How does a small protein hold on to a helical surface where oily and charged side chains lie side by side? The site on this target, a DUF2383 domain-containing protein from Haliscomenobacter, mixes leucines, a proline and threonines with lysines and aspartates. A binder has to cover nonpolar surface without cutting charged groups off from water or a partner.

The target sequence is: MSQEKAIGVLNTLIEINNDRIEGYDTASKETEEADLKTLFFHLSQASLKCKRELVYEIRKLGGTPMEETTSTTGKFYRVWMDIKAAFTGNDRKTILNSCEYGEDVAADTYNEALNNNLEYLSPDQQTLLTKQYLLIKAGHDKIKALRDALVEA

The starting design, a 74-residue minibinder that meets the site with two helices, is: SYRKELKFLIKLAIKVFEELEAAQKELREAEADEDDEDNEEKIAKLKREIKRLKKLIEQILEKQKKVAEKIKAQ

Structure prediction before any mutation:
Amino acid sequence: MSQEKAIGVLNTLIEINNDRIEGYDTASKETEEADLKTLFFHLSQASLKCKRELVYEIRKLGGTPMEETTSTTGKFYRVWMDIKAAFTGNDRKTILNSCEYGEDVAADTYNEALNNNLEYLSPDQQTLLTKQYLLIKAGHDKIKALRDALVEA
Amino acid sequence: SYRKELKFLIKLAIKVFEELEAAQKELREAEADEDDEDNEEKIAKLKREIKRLKKLIEQILEKQKKVAEKIKAQ
Repeated sequence: MSQEKAIGVLNTLIEINNDRIEGYDTASKETEEADLKTLFFHLSQASLKCKRELVYEIRKLGGTPMEETTSTTGKFYRVWMDIKAAFTGNDRKTILNSCEYGEDVAADTYNEALNNNLEYLSPDQQTLLTKQYLLIKAGHDKIKALRDALVEA
Repeated sequence: SYRKELKFLIKLAIKVFEELEAAQKELREAEADEDDEDNEEKIAKLKREIKRLKKLIEQILEKQKKVAEKIKAQ
């Protein structure tokens, strides 16, 4: 059913945003550097907003959003758990490299939906995902900018 | 068709955003190079270009919404 495929695509994006929310919320609390704390909080909040929009779309389709089903499985969970581990005892450069990797995974997930699953999405959902993808890419650019400002050790 | 236009606008938004990313990287590099007086003019030009690209992205996203509404009206 095309509607079931749309729900699946949207829930995959909820899953990546759930992991981003938890990862950056943890990172914001764990890091000592004020600029990173602020950035990580904003990135977590950005994903929370994206998640809320995706939940709304799934409910319009009559589906059950991932937030109502507790799950810690999947490849995206492992990526963000590795990122969370990088905050323990690691320097700023190592932390930012790990965040960039997680941001790549998030951006690739959106890119796949927009390139390979577009036919299952309504025009409104396509517009929403384009906006969310660009928002993710903007956060990714901020992480890269901070990393690029560092003197290579 | 409107569906073909919507697909084009999605790709255009992504392409323009890549141009924005490149311009933002160029600006960061220019701001880091404090030895060149000509950099002030380059920095000003890049800031204007970034502002233009951000506005263009907003216009493309708005056009996507309008095209989506036309598809829904069919």

Every structure and every effect on binding described here comes from computation, not measurement. Each variant is made from the best design so far and compared with it. Substitutions are always in the binder, and target residues are identified as such.

Q24, in the binder's first helix, only grazes the target's D141. Rate Q24N for predicted binding: does it help, hurt or make no difference?

Result: It helps, and Q24N is carried forward. N24 also just grazes D141, so the contacts do not explain the gain. Asparagine offers the same amide on a shorter side chain, which may be easier to hold in place near the carboxylate.

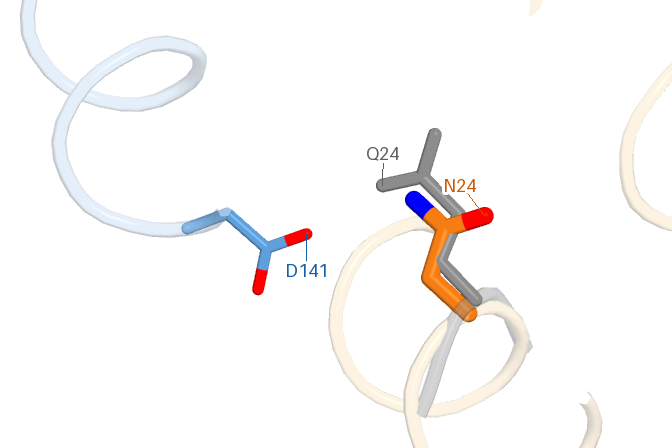
Q24N beside the target's D141, with the old side chain in gray, the new one in orange and target residues in blue. Dashes in these pictures mark polar contacts in a single prediction; a bond that most other predictions lack is treated as absent in the text.

A13, in the first helix, lightly touches the target's T130 and L134, while K65, in the second, brushes its T127. In which direction does A13Q/K65N push predicted binding?

Result: Sharply downward. The variant has no reliably modelled position on the target. Glutamine may need more room than alanine leaves, but the two substitutions cannot be judged separately here.

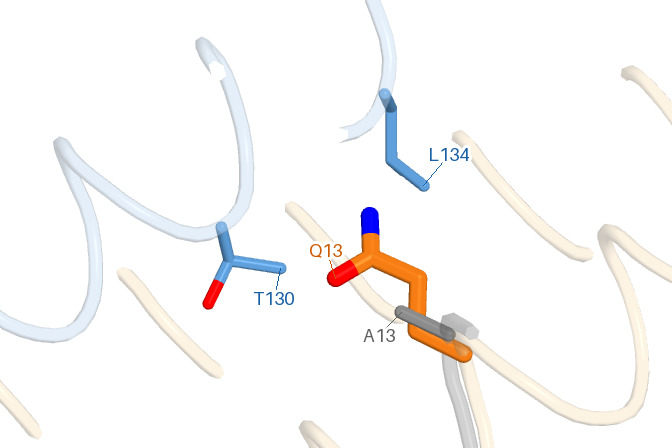
A13Q near the target's T130 and L134, with the variant laid onto the earlier design's pose.

Q64, in the second helix, rests against the target's T127 and T130 and hydrogen-bonds to T130. Would Q64M be a step backward for this binder?

Result: No, it is a large predicted step forward, and M64 joins N24 in the best design so far. Methionine keeps both threonine contacts and gives up the hydrogen bond. Threonine carries a methyl group as well as a hydroxyl, so a flexible nonpolar chain may suit this patch better than an amide that must shed water to bind.

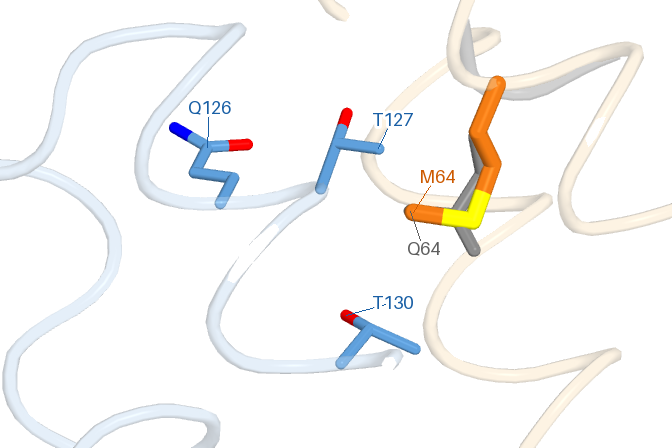
Q64M with the target's Q126, T127 and T130.

K54, in the second helix, has no lasting contact with the target. Claim: the K54E variant and the best design so far are predicted to bind about equally. True or false?

Result: False; the variant is predicted to bind worse. E54 does not engage the target either, so contacts offer no explanation. Reversing the charge might disturb the binder's own helices or its longer-range attraction to the target.

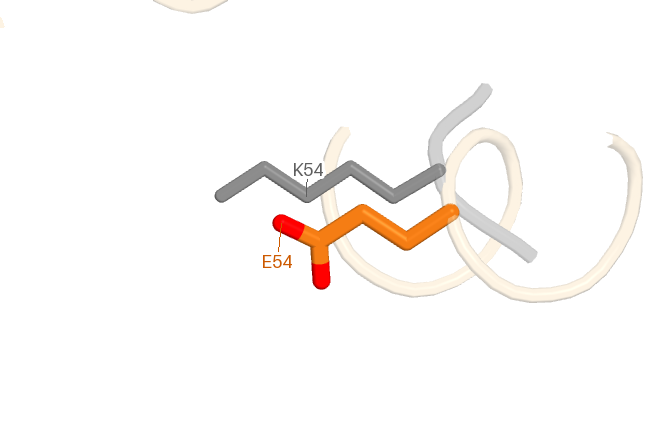
K54E, with no target residue near enough to be drawn.

A13 sits just within reach of the target's T130 and L134. Compare the A13F variant with the best design so far: which is expected to bind more tightly?

Result: The best design so far, by a wide margin. No dependable complex emerges with F13. Both larger residues tried here come with the loss of a clear pose, suggesting that alanine's small size lets the helix approach the target.

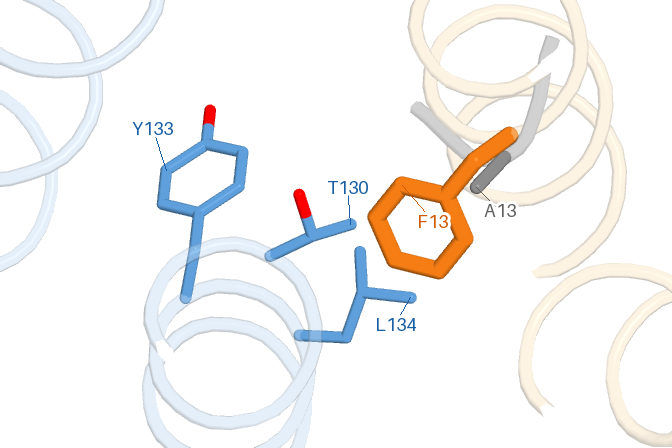
A13F with the target's T130, Y133 and L134, the variant overlaid on the earlier design's pose.

L6, early in the first helix, lies against the target's P123 and Q126. E69, in the second, is near the like-charged D124 of the target. If the best design so far acquired L6A/E69S, which way would predicted binding move?

Result: Far downward, with no convincing placement on the target. Serine should relieve a repulsion, while alanine removes most of a packing side chain. That makes L6A the likelier cause, though the pair does not prove it.

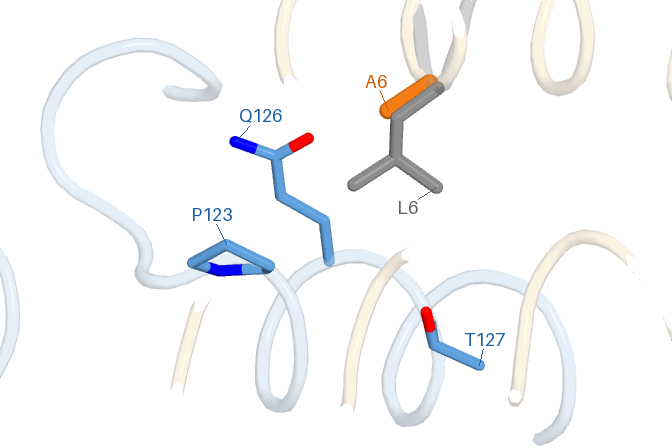
L6A by the target's P123, Q126 and T127, the variant set onto the earlier design's pose.

R28, in the first helix, forms salt bridges with the target's D141 and D148 and leans on its A145. Does R28E help predicted binding, hurt it or leave it alone?

Result: It hurts badly. E28 loses both salt bridges and only skims A145, and a new contact between the binder's E21 and the target's D141 does not compensate. The likely reason is that a negative charge now faces two aspartates that had a positive partner.

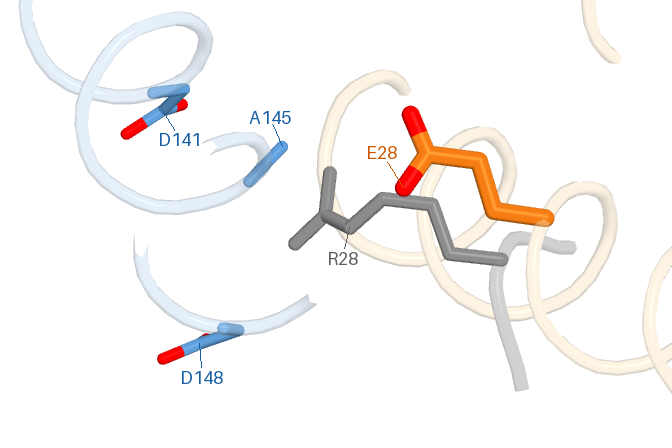
R28E with the target's D141, A145 and D148.

L6 covers the target's P123 and Q126. Which way does L6V send predicted binding?

Result: Steeply downward, and the complex can no longer be modelled with confidence. This time position 6 changes alone. Valine is nonpolar too, but it is shorter and less favorable in a helix, so leucine's reach or its support of the helix probably matters.

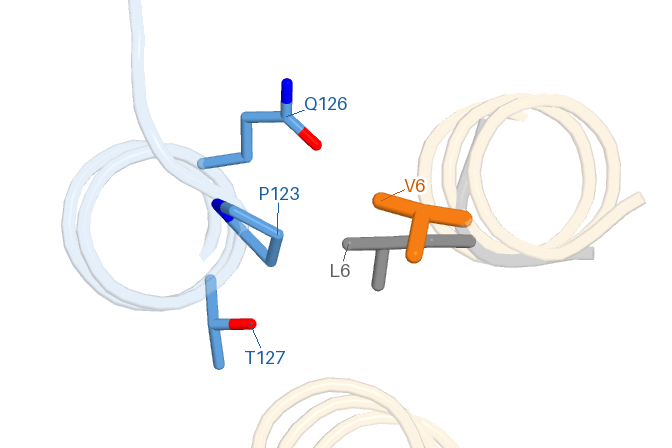
L6V with the target's P123, Q126 and T127.

F17, in the first helix, lies across the target's L134, K137 and A138. K72, in the second, touches the target's D124 and forms a salt bridge with it. Would F17Y/K72E set this binder back?

Result: No, in the prediction it is more like standing still, and the pair is not kept. Y17 retains the ring's contacts and adds hydrogen bonds to the target's D141 and the backbone of its K137 and A138. E72 touches the target's P123 but puts a negative charge near D124. The binder's E21 now contacts D141 and loses its salt bridge to K137, while R28 loses its bridge to D141. Gains and losses may cancel.

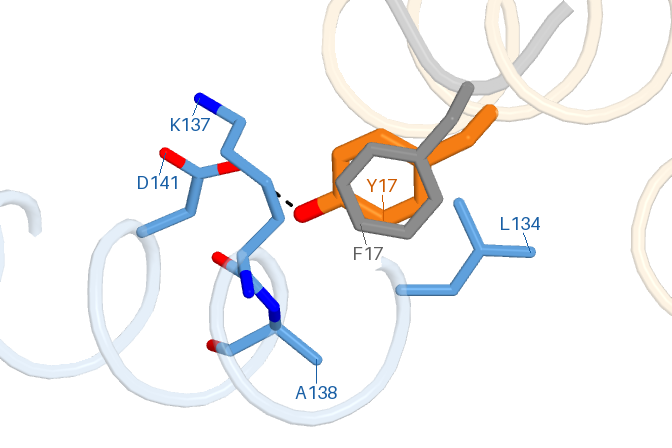
F17Y with the target's L134, K137, A138 and D141.

Along the first helix, L6 meets the target's P123 and Q126, and I14 meets its Y133. True or false: L6V/I14V leaves predicted binding about where it is?

Result: False; predicted binding is much worse, and the variant finds no trustworthy pose. L6V has this effect by itself, so the pair says little about I14V, except that it provides no rescue.

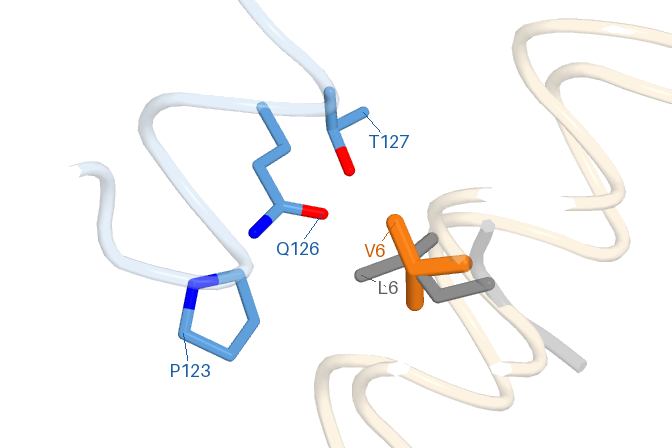
L6V near the target's P123, Q126 and T127, the variant superposed on the earlier design's pose.

Y2, near the start of the first helix, makes no consistent target contact, while F17 touches the target's L134, K137 and A138. Which is expected to bind more tightly, the Y2L/F17N variant or the best design so far?

Result: The variant, which becomes the best design so far, retaining N24 and M64. L2 still does not engage the target, and N17 touches only L134. A small polar residue may leave the neighboring charged groups better hydrated, but the shrinking contact does not explain the gain, and either substitution could be responsible.

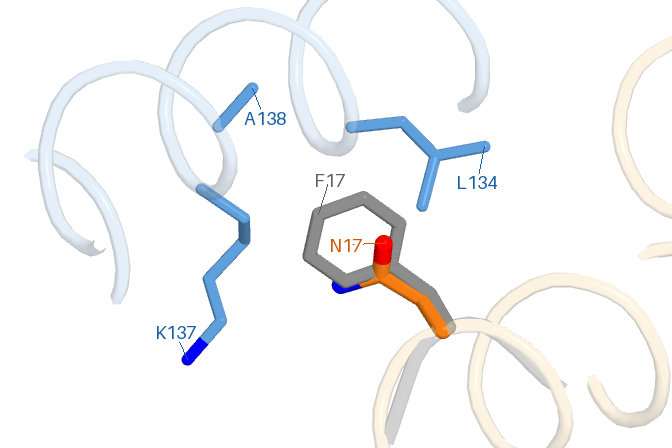
F17N with the target's L134, K137 and A138.

K7, in the first helix, rests on the target's L118. Suppose the design acquired K7F: where would predicted binding go?

Result: Probably nowhere, and K7 stays. F7 also rests on L118. Elsewhere the binder's K11 gains a hydrogen bond to the target's N115, and L6 loses contact with the target's Q126. Lysine's hydrocarbon stem may already supply the cover that L118 needs.

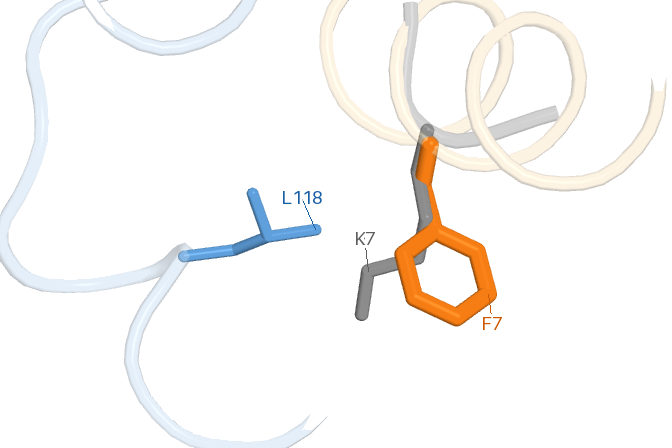
K7F beside the target's L118.

E21, in the first helix, makes a salt bridge with the target's K137. Rate E21K for predicted binding: helpful, harmful or neutral?

Result: Very harmful. K21 touches the target's K137 and D141, bringing two lysines together. The binder's E18 picks up a salt bridge to K137, but N24 loses the hydrogen bond it makes to D141 in the best design so far. Repulsion and the disturbed polar network probably both contribute.

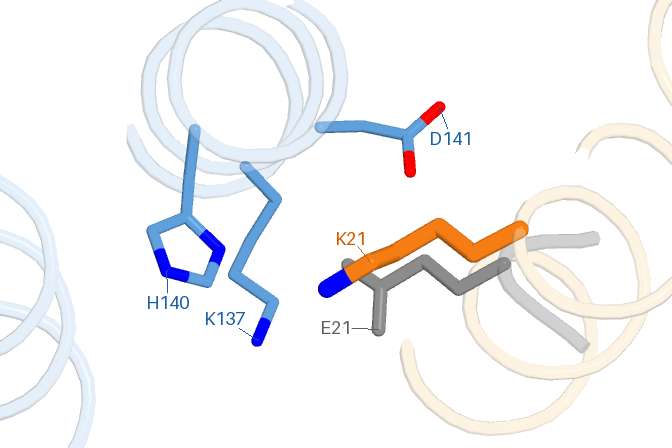
E21K with the target's K137, H140 and D141.

L12, in the first helix, has no regular contact with the target, and E21 pairs with the target's K137. In which direction does L12F/E21Q move predicted binding?

Result: Neither; it stays put, and the pair is not adopted. F12 remains out of contact. Q21 touches the target's K137 and D141 and hydrogen-bonds to the K137 backbone. Unless L12F masks a loss, a neutral polar residue can stand in for the salt bridge, which points to the positive charge as the trouble with K21.

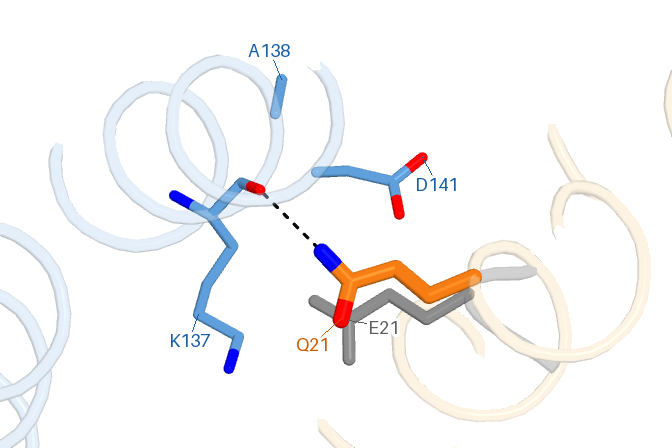
E21Q with the target's K137, A138 and D141.

K7 lies against the target's L118. Would K7R be a step backward?

Result: No, predicted binding holds level, and lysine is retained. R7 makes the same contact. With lysine, phenylalanine and arginine faring alike, this position seems to accept varied side chains that can reach the leucine.

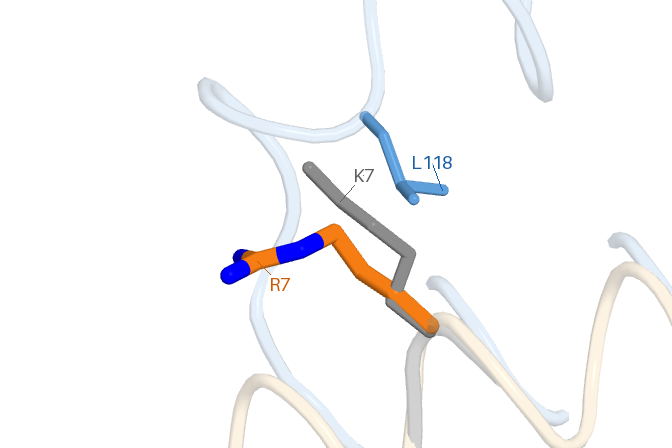
K7R beside the target's L118.

N17 contacts only the target's L134. Claim: the N17L variant and the best design so far are predicted to bind about equally. Is that so?

Result: No; the variant is predicted to bind far worse, although L17 touches both L134 and K137 of the target. The contacts do not account for this. Leucine's branched, nonpolar tip may sit awkwardly by the lysine, where a flat ring or a small amide can fit.

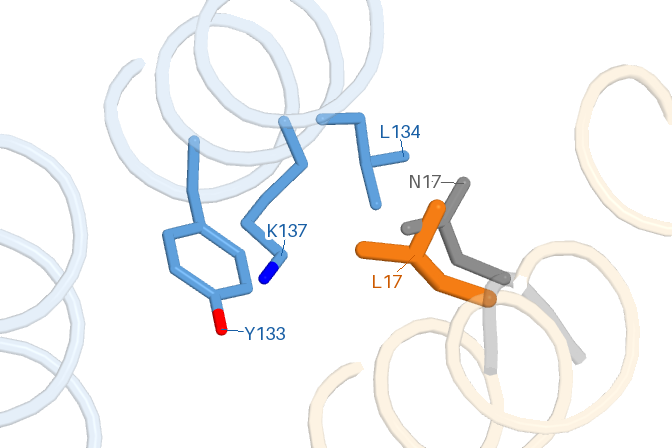
N17L with the target's Y133, L134 and K137.

K72, near the end of the second helix, is salt-bridged to the target's D124. Between the K72E variant and the best design so far, which has the tighter predicted binding?

Result: Neither; they look equivalent, and K72 remains. E72 trades the salt bridge for a like-charge approach to D124. At this end of the interface, water probably screens the charges, and a flexible side chain can turn aside.

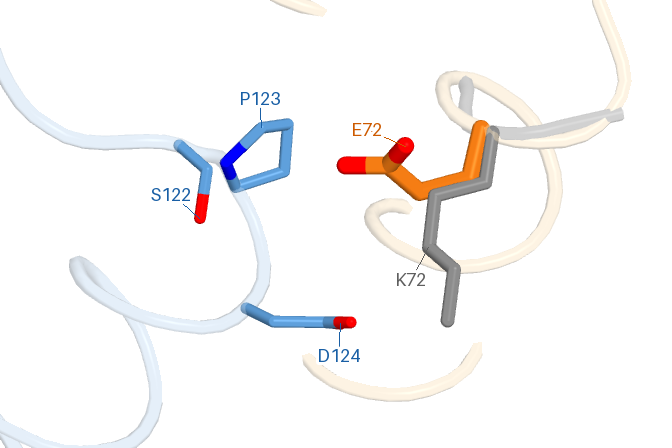
K72E with the target's S122, P123 and D124.

N24 hydrogen-bonds to the target's D141, and L61, in the second helix, lies on its K131 and L134. If the design took on N24Q/L61F, how would predicted binding shift?

Result: It would most likely stay flat, so the pair is not kept. Q24 only grazes D141, while F61 extends the leucine's contacts to the target's T127 and T130. Since asparagine earlier outperformed glutamine at 24, the ring may be offsetting a loss, but L61F is not tested alone.

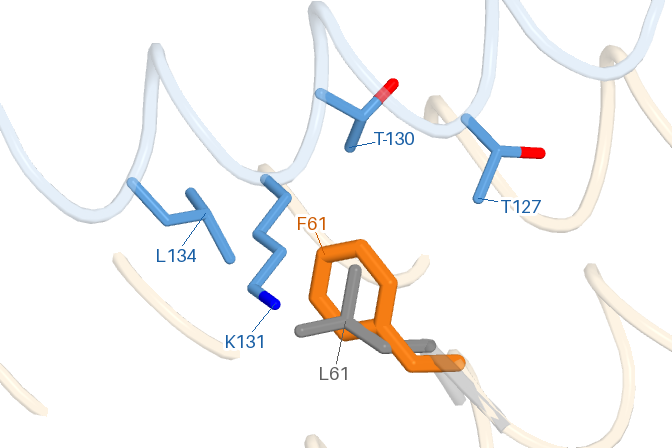
L61F with the target's T127, T130, K131 and L134.

The best design overall carries Y2L/F17N/Q24N/Q64M. It is predicted to bind far better than the starting design, with a confidently modelled interface.

Its sequence is: SLRKELKFLIKLAIKVNEELEAANKELREAEADEDDEDNEEKIAKLKREIKRLKKLIEQILEKMKKVAEKIKAQ

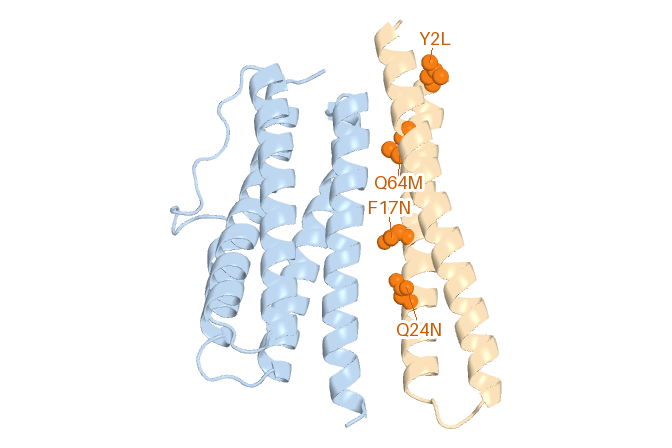
The final complex, with the target in pale blue, the binder in pale orange and side chains that differ from the start as orange spheres.

What, then, does this target want from a binder? The predictions favor nonpolar packing around the target's P123, T127 and T130, with leucine at binder position 6 and methionine at 64. The binder's I10, I14, L61, A68 and I71 fill out the interface, though none is tested alone. Along the charged stretch, the models favor arginine at 28 for the target's D141 and D148, asparagine at 24 near D141, glutamate or perhaps glutamine at 21 facing K137, and asparagine over leucine at 17 beside L134.

The predictions argue against shortening L6, enlarging A13, placing lysine at 21, or placing glutamate at 28 or 54. Positions 7 and 72 tolerate the substitutions tried. Added contacts do not reliably improve predicted binding, and salt bridges differ in value: reversing the charge at 28 is very costly, while doing so at 72 makes little difference.